# Nanobody mutants against a mannose-6-phosphate isomerase domain protein

The target is a bacterial mannose-6-phosphate isomerase type II C-terminal domain-containing protein.

Target sequence: MEKEMEKDVRPWGNFVVLGSFISSDGTQVVIKKITVNPGARLSLQSHQKRAENWVRVAGRGLAEVDGREVILKEGQSVFVPVGIKHRLTNTSSKEELVIIEVATGDFDESDIERFADDYGRLD

Starting nanobody binder, numbered sequentially: QVQLVESGGGLVQAGGSLRLSCAASGSTSSIFLMGWYRQAPGKQRDFLAVITSRGVTDYADSVKGRFTISRDNAKNTAYLQMNSLKVEDTAVYYCAAFDELRGRLGYWGQGTQVTVSS

All structures here are computed rather than measured, so every effect on binding is a prediction.

## Leucine in place of Phe98, isoleucine in place of Arg104

Q: In the binder's CDR3 loop, Phe98 rests on the target's Gly39 and Thr89, while Arg104 grazes its Asp118. Should this mutant bind worse than the starting design?

A: No, predicted binding is about the same, and the start remains the parent sequence. Leu98 shifts to the target's Arg41, while Ile104 packs against Gly39 and Ala40, perhaps compensating for the lost ring.

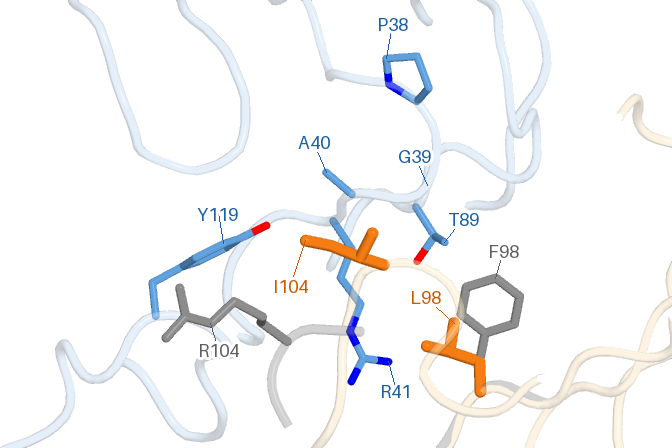
Leu98 and Ile104 near target Gly39 and Arg41, with old side chains gray, new ones orange and target residues blue. Each close-up shows one of several predicted models, with close polar atoms joined by dashes; the text goes by what most predictions agree on, which may be fewer bonds.

## Alanine in place of Leu33, serine in place of Arg102

Q: Leu33 in CDR1 brushes the target's Leu62 and Thr91; Arg102 in CDR3 brushes its Arg41 and Asp118. In what direction, if any, would binding move?

A: Sharply downward in the prediction, with no reliable pose. Such faint contacts do not explain the drop.

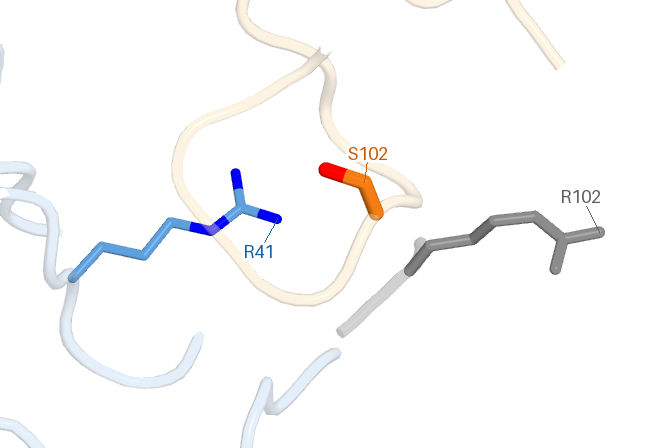
Serine in place of Arg102, beside target Arg41.

## Threonine in place of Val56, tyrosine in place of Glu100

Q: Val56 in CDR2 sits against the target's Ile71. Glu100 in CDR3 forms a salt bridge with its Arg87, close to its like-charged Glu64. Would these swaps likely compromise the hold?

A: Yes, severely, and the modelled placement is uncertain. Losing the charge pair or making a greasy contact polar could be responsible.

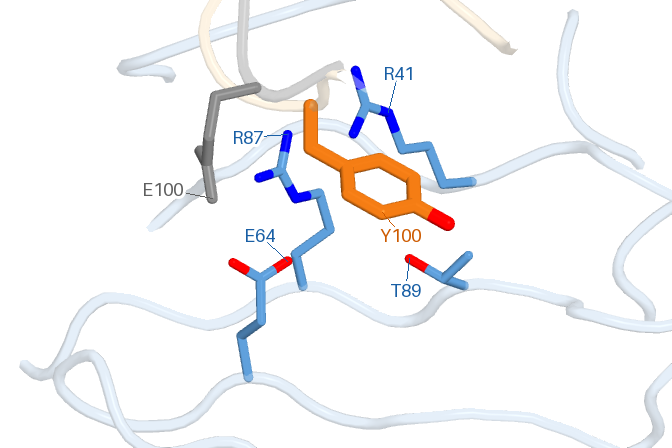
Tyrosine in place of Glu100, overlaid on the earlier pose near target Glu64 and Arg87.

## Tyrosine in place of Leu33, valine in place of Gly103

Q: Leu33 skims the target's Leu62 and Thr91, and Gly103 in CDR3 skims its Asp118. What do these swaps do to affinity?

A: They greatly lower predicted affinity, leaving no dependable pose. Both add bulk, and branched valine restricts the backbone, so the loops may be distorted.

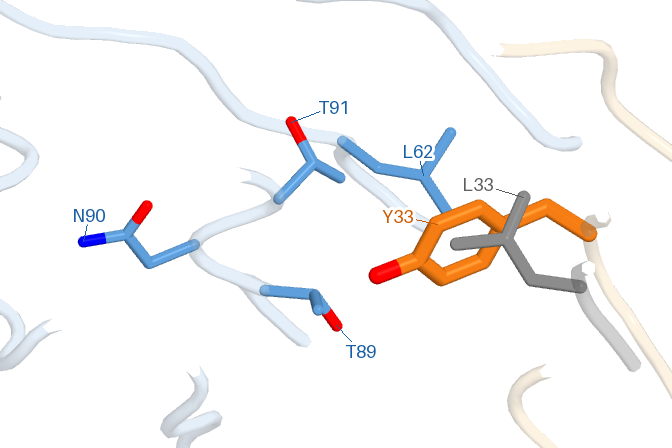
Tyrosine in place of Leu33, near target Leu62 and Thr91.

## Glutamate in place of Asp99, histidine in place of Gly103

Q: The backbone of Asp99 in CDR3 hydrogen-bonds to the target's Arg41, while Gly103 hardly reaches its Asp118. Do we lose affinity?

A: Yes, predicted affinity falls steeply, and no convincing complex emerges. A backbone bond could survive either acid, so a change in loop shape is one possible cause.

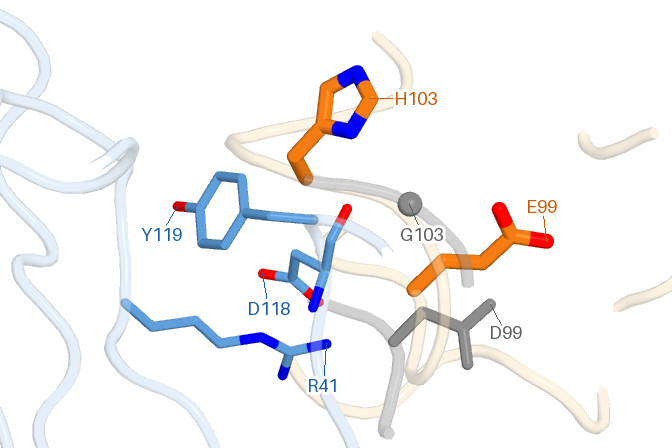
Glu99 and His103 near target Arg41, Asp118 and Tyr119.

## Aspartate in place of Leu33, glutamine in place of Arg54

Q: Leu33 lightly meets the target's Leu62 and Thr91, and Arg54 in CDR2 its Glu69. Is this mutant weaker or stronger?

A: Much weaker by prediction, with its position unresolved. The swaps put a charge beside a hydrophobic target residue and remove a positive charge near an acidic one; either might hurt.

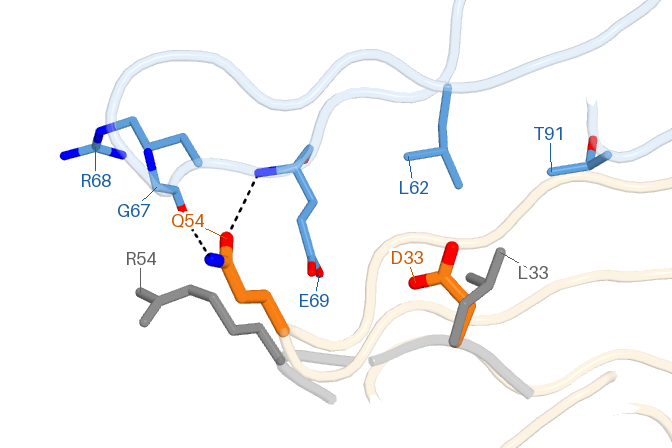
Asp33 and Gln54 near target Leu62 and Glu69.

## Leucine in place of Arg54, tryptophan in place of Arg104

Q: These arginines only graze the target's Glu69 and Asp118, respectively. Should the mutant bind worse than the parent sequence?

A: Yes, it is predicted to bind far worse and finds no trustworthy pose. Hydrophobic groups may suit these acidic neighbors poorly, although isoleucine was tolerated at 104.

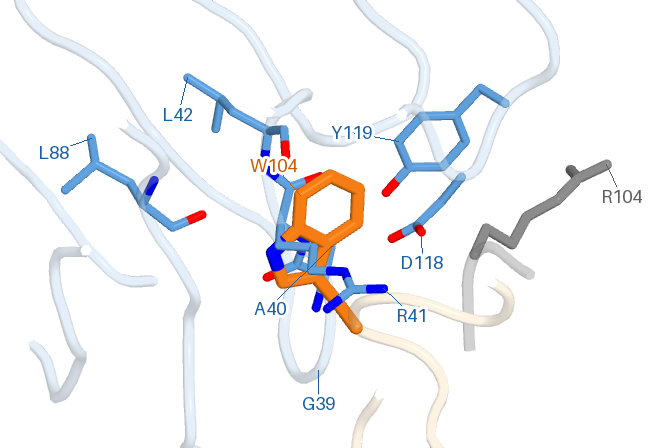
Tryptophan in place of Arg104, overlaid on the earlier pose near target Ala40 and Asp118.

## Methionine in place of Val56, aspartate in place of Glu100

Q: Val56 leans on the target's Ile71, and Glu100 pairs with its Arg87. Which way, if any, would binding move?

A: Far downward in the model, with no settled pose. Aspartate may be too short for the salt bridge, or methionine too long for valine's space.

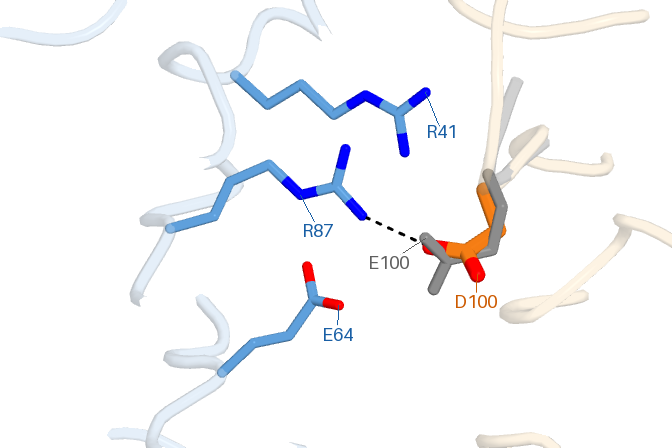
Aspartate in place of Glu100, near target Glu64 and Arg87.

## Aspartate in place of Phe32, histidine in place of Arg54

Q: Phe32 in CDR1 lies across the target's Leu62, Glu64 and Glu69, while Arg54 scarcely meets Glu69. Would the hold likely suffer?

A: Unlikely; the predicted hold tightens, and this mutant becomes the parent sequence. Asp32 forms salt bridges with the target's Arg41 and Arg87, despite nearby Glu64. His54 packs against and hydrogen-bonds to Glu69, and the binder's Leu33 settles on Leu62. Better polar pairing probably helps, though neither swap can claim sole credit.

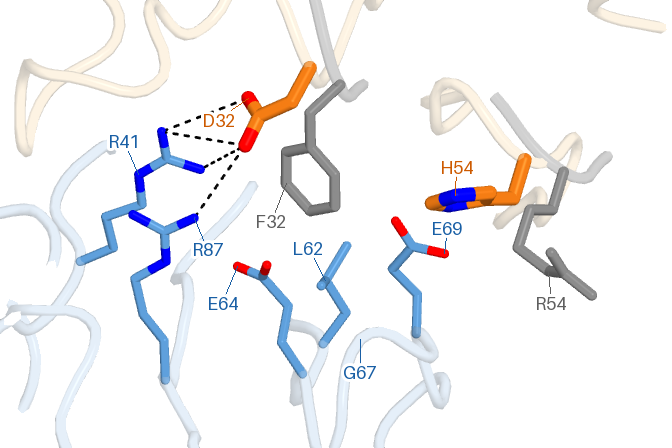
Asp32 and His54 with target Arg41, Glu69 and Arg87.

## Arginine in place of Ser53, asparagine in place of Gly103

Q: Ser53 in CDR2 brushes the target's Glu69, and Gly103 its Asp118 and Tyr119. What happens to affinity?

A: Predicted affinity rises, and both swaps carry forward. Arg53 still only brushes Glu69, but Asn103 packs against Tyr119. Asparagine tolerates glycine-like backbone angles, which may explain why it fits where valine and histidine apparently do not.

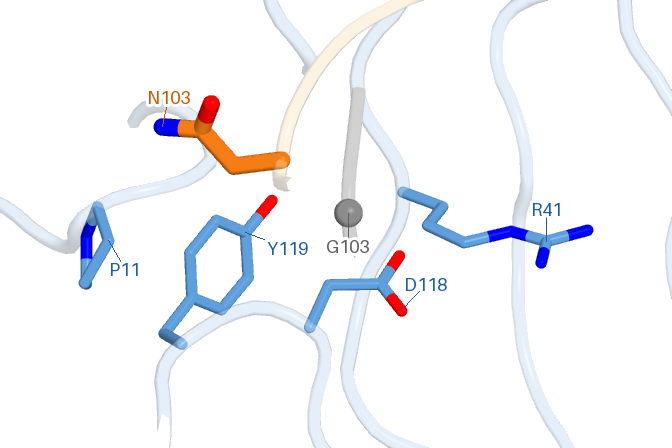
Asparagine in place of Gly103, near target Asp118 and Tyr119.

## Asparagine in place of Arg102, proline in place of Leu105

Q: Arg102 grazes the target's Asp118. Leu105 in CDR3 now rests on its Gly39, with a hydrogen bond between their backbones. Do these swaps cost affinity?

A: Yes, computed affinity falls sharply. Asn102 makes only glancing contacts, and Pro105 leaves Gly39 and merely skims Asp118. Proline lacks a backbone NH and stiffens the loop, plausibly breaking that attachment.

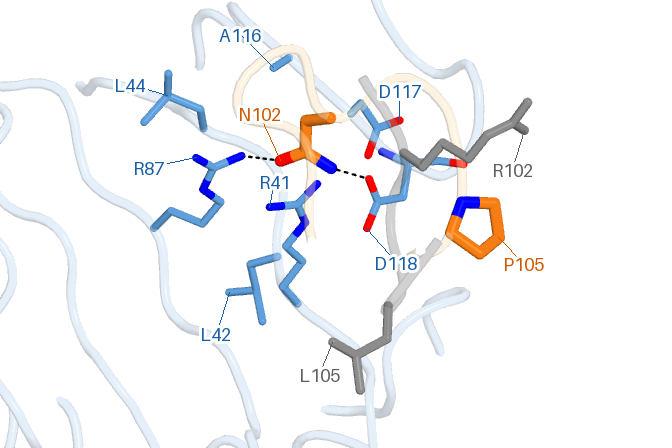
Asn102 and Pro105 near target Arg41 and Asp118, with the old binder overlaid on the new pose.

## Tyrosine in place of Val50, histidine in place of Glu100

Q: Val50 in CDR2 packs against the target's Thr91, while Glu100 now just skims its Arg41. Weaker or stronger?

A: Much weaker, the model predicts, without a credible pose. Tyrosine may crowd Thr91, or removing an acid near the target's arginines may be costly.

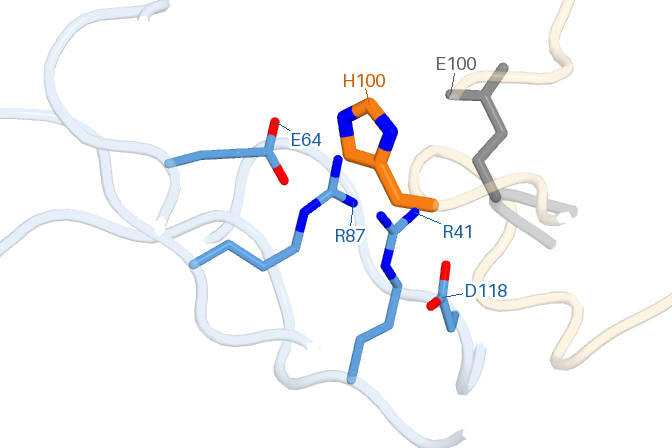
Histidine in place of Glu100, overlaid on the earlier pose near target Arg41 and Arg87.

## Valine in place of Tyr59, aspartate in place of Gly106

Q: The backbone of Tyr59 in CDR2 hydrogen-bonds to the target's Arg60; Gly106 in CDR3 has no lasting contact. Should this mutant bind worse than the parent sequence?

A: No, it is expected to bind better and becomes the new parent sequence. Val59 loses the bond and Asp106 approaches the target's like-charged Asp118, so neither explains the gain directly. The binder's Arg104 now packs against Tyr119, suggesting a helpful loop shift.

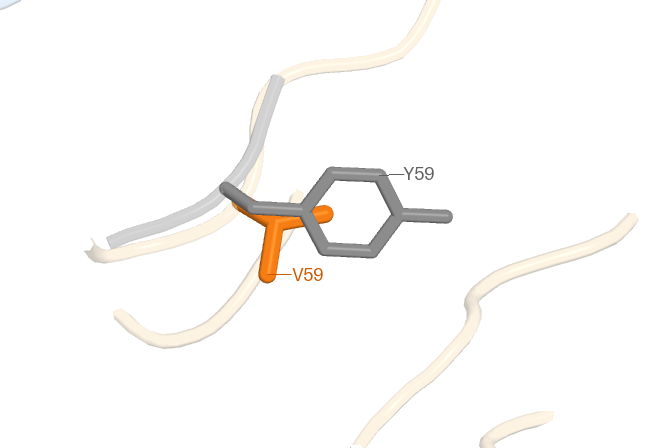
Valine in place of Tyr59, with no target residue close enough to draw.

## Lysine in place of Arg53, histidine in place of Arg104

Q: Arg53 brushes the target's Glu69. Arg104 rests on its Tyr119 and hydrogen-bonds to its Pro11 backbone. In what direction, if any, would binding move?

A: Predicted binding stays roughly put, and the parent sequence is kept. Lys53 remains peripheral. His104 packs against the target's Ala40 and Tyr119, perhaps offsetting the lost bond.

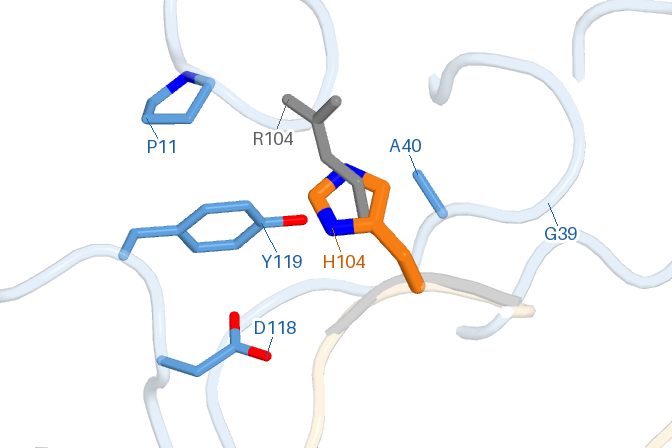
Histidine in place of Arg104, near target Ala40 and Tyr119.

## Proline in place of Leu33, arginine in place of Phe98

Q: Leu33 packs against the target's Leu62, and Phe98 against its Gly39, Arg41 and Thr89. Would these swaps likely compromise the hold?

A: Yes, the predicted hold is far poorer and the pose uncertain. Proline may distort the backbone, while Arg98 could repel the target's Arg41.

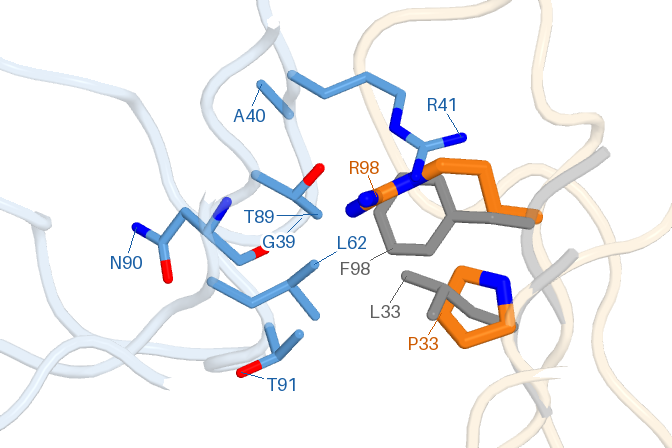
Pro33 and Arg98, overlaid on the earlier pose near target Arg41 and Leu62.

## Leucine in place of Phe98, lysine in place of Arg104

Q: Phe98 covers the target's Gly39, Arg41 and Thr89, while Arg104 engages its Pro11 and Tyr119. What do the swaps do to affinity?

A: They lower it in the prediction. Leu98 keeps only Arg41, and Lys104 just skims the target's Pro38 through Ala40. Unlike isoleucine earlier, lysine seems to supply no compensating packing.

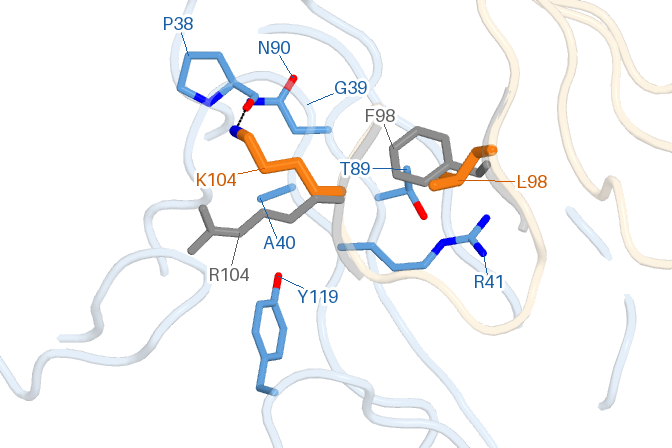
Leu98 and Lys104 near target Gly39, Arg41 and Tyr119.

## Phenylalanine in place of Asp32, tyrosine in place of Val59

Q: Asp32 pairs with the target's Arg41 and Arg87, and Val59 grazes its Arg60. If we restore both starting residues, do we lose affinity?

A: Yes, predicted affinity falls. Phe32 returns to the target's Leu62, Glu64 and Glu69, and Tyr59 regains its backbone bond. The salt bridges vanish, as does the packing of binder Arg104 on Tyr119, probably outweighing those gains.

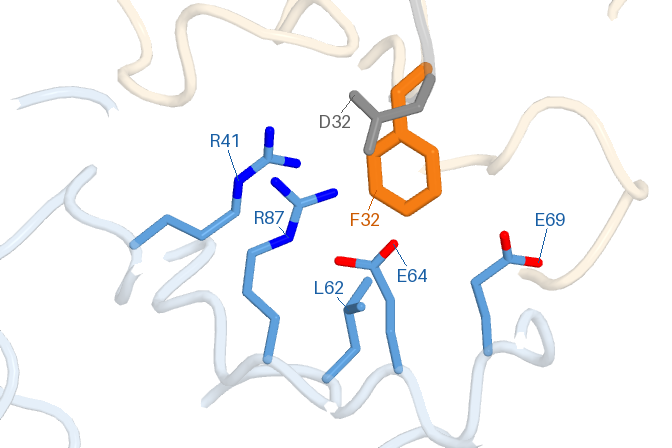
Phenylalanine in place of Asp32, near target Arg41, Leu62 and Arg87.

## What this target wants

The best design carries Asp32, Arg53, His54, Val59, Asn103 and Asp106. It is predicted to bind far better than the start, with a confidently modelled interface.

Final sequence: QVQLVESGGGLVQAGGSLRLSCAASGSTSSIDLMGWYRQAPGKQRDFLAVITRHGVTDVADSVKGRFTISRDNAKNTAYLQMNSLKVEDTAVYYCAAFDELRNRLDYWGQGTQVTVSS

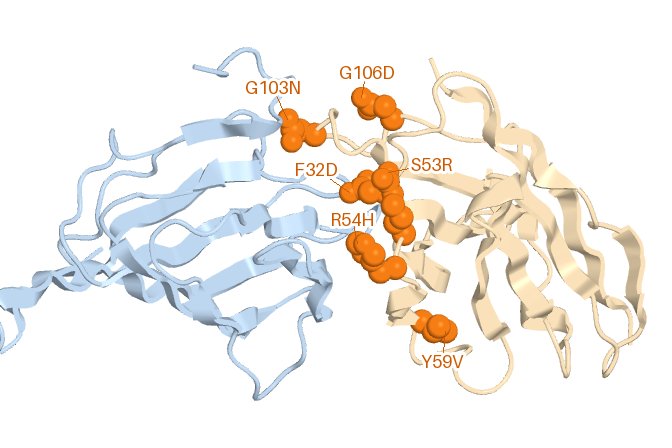
The final complex, target pale blue and binder pale orange, with changed side chains as orange spheres.

The predictions favor an acid at binder position 32, facing the target's Arg41 and Arg87, and a hydrogen-bonding histidine at 54, facing its Glu69. In CDR3, they favor aromatic Phe98, Leu105 against the target's Gly39, and compact, polar Asn103, which in the final model hydrogen-bonds with the target's backbone at Arg41, Leu42 and Asp118. Position 104 tolerates side chains that keep packing against Ala40 or Tyr119.

Unchanged residues carry the rest. The binder's hydrophobic Leu33, Val50 and Val56 meet the target's Leu62, Thr91 and Ile71, respectively. Its aromatic Tyr37 and Phe47 contact Thr91, and its acidic Asp46 and Asp58 pair with Lys94 and Arg60.

The predictions argue against replacing the binder's Leu33 or Glu100, enlarging Val50, and introducing arginine at 98, valine or histidine at 103, or proline at 105. Because every swap came paired with another, these single-position lessons remain inferences.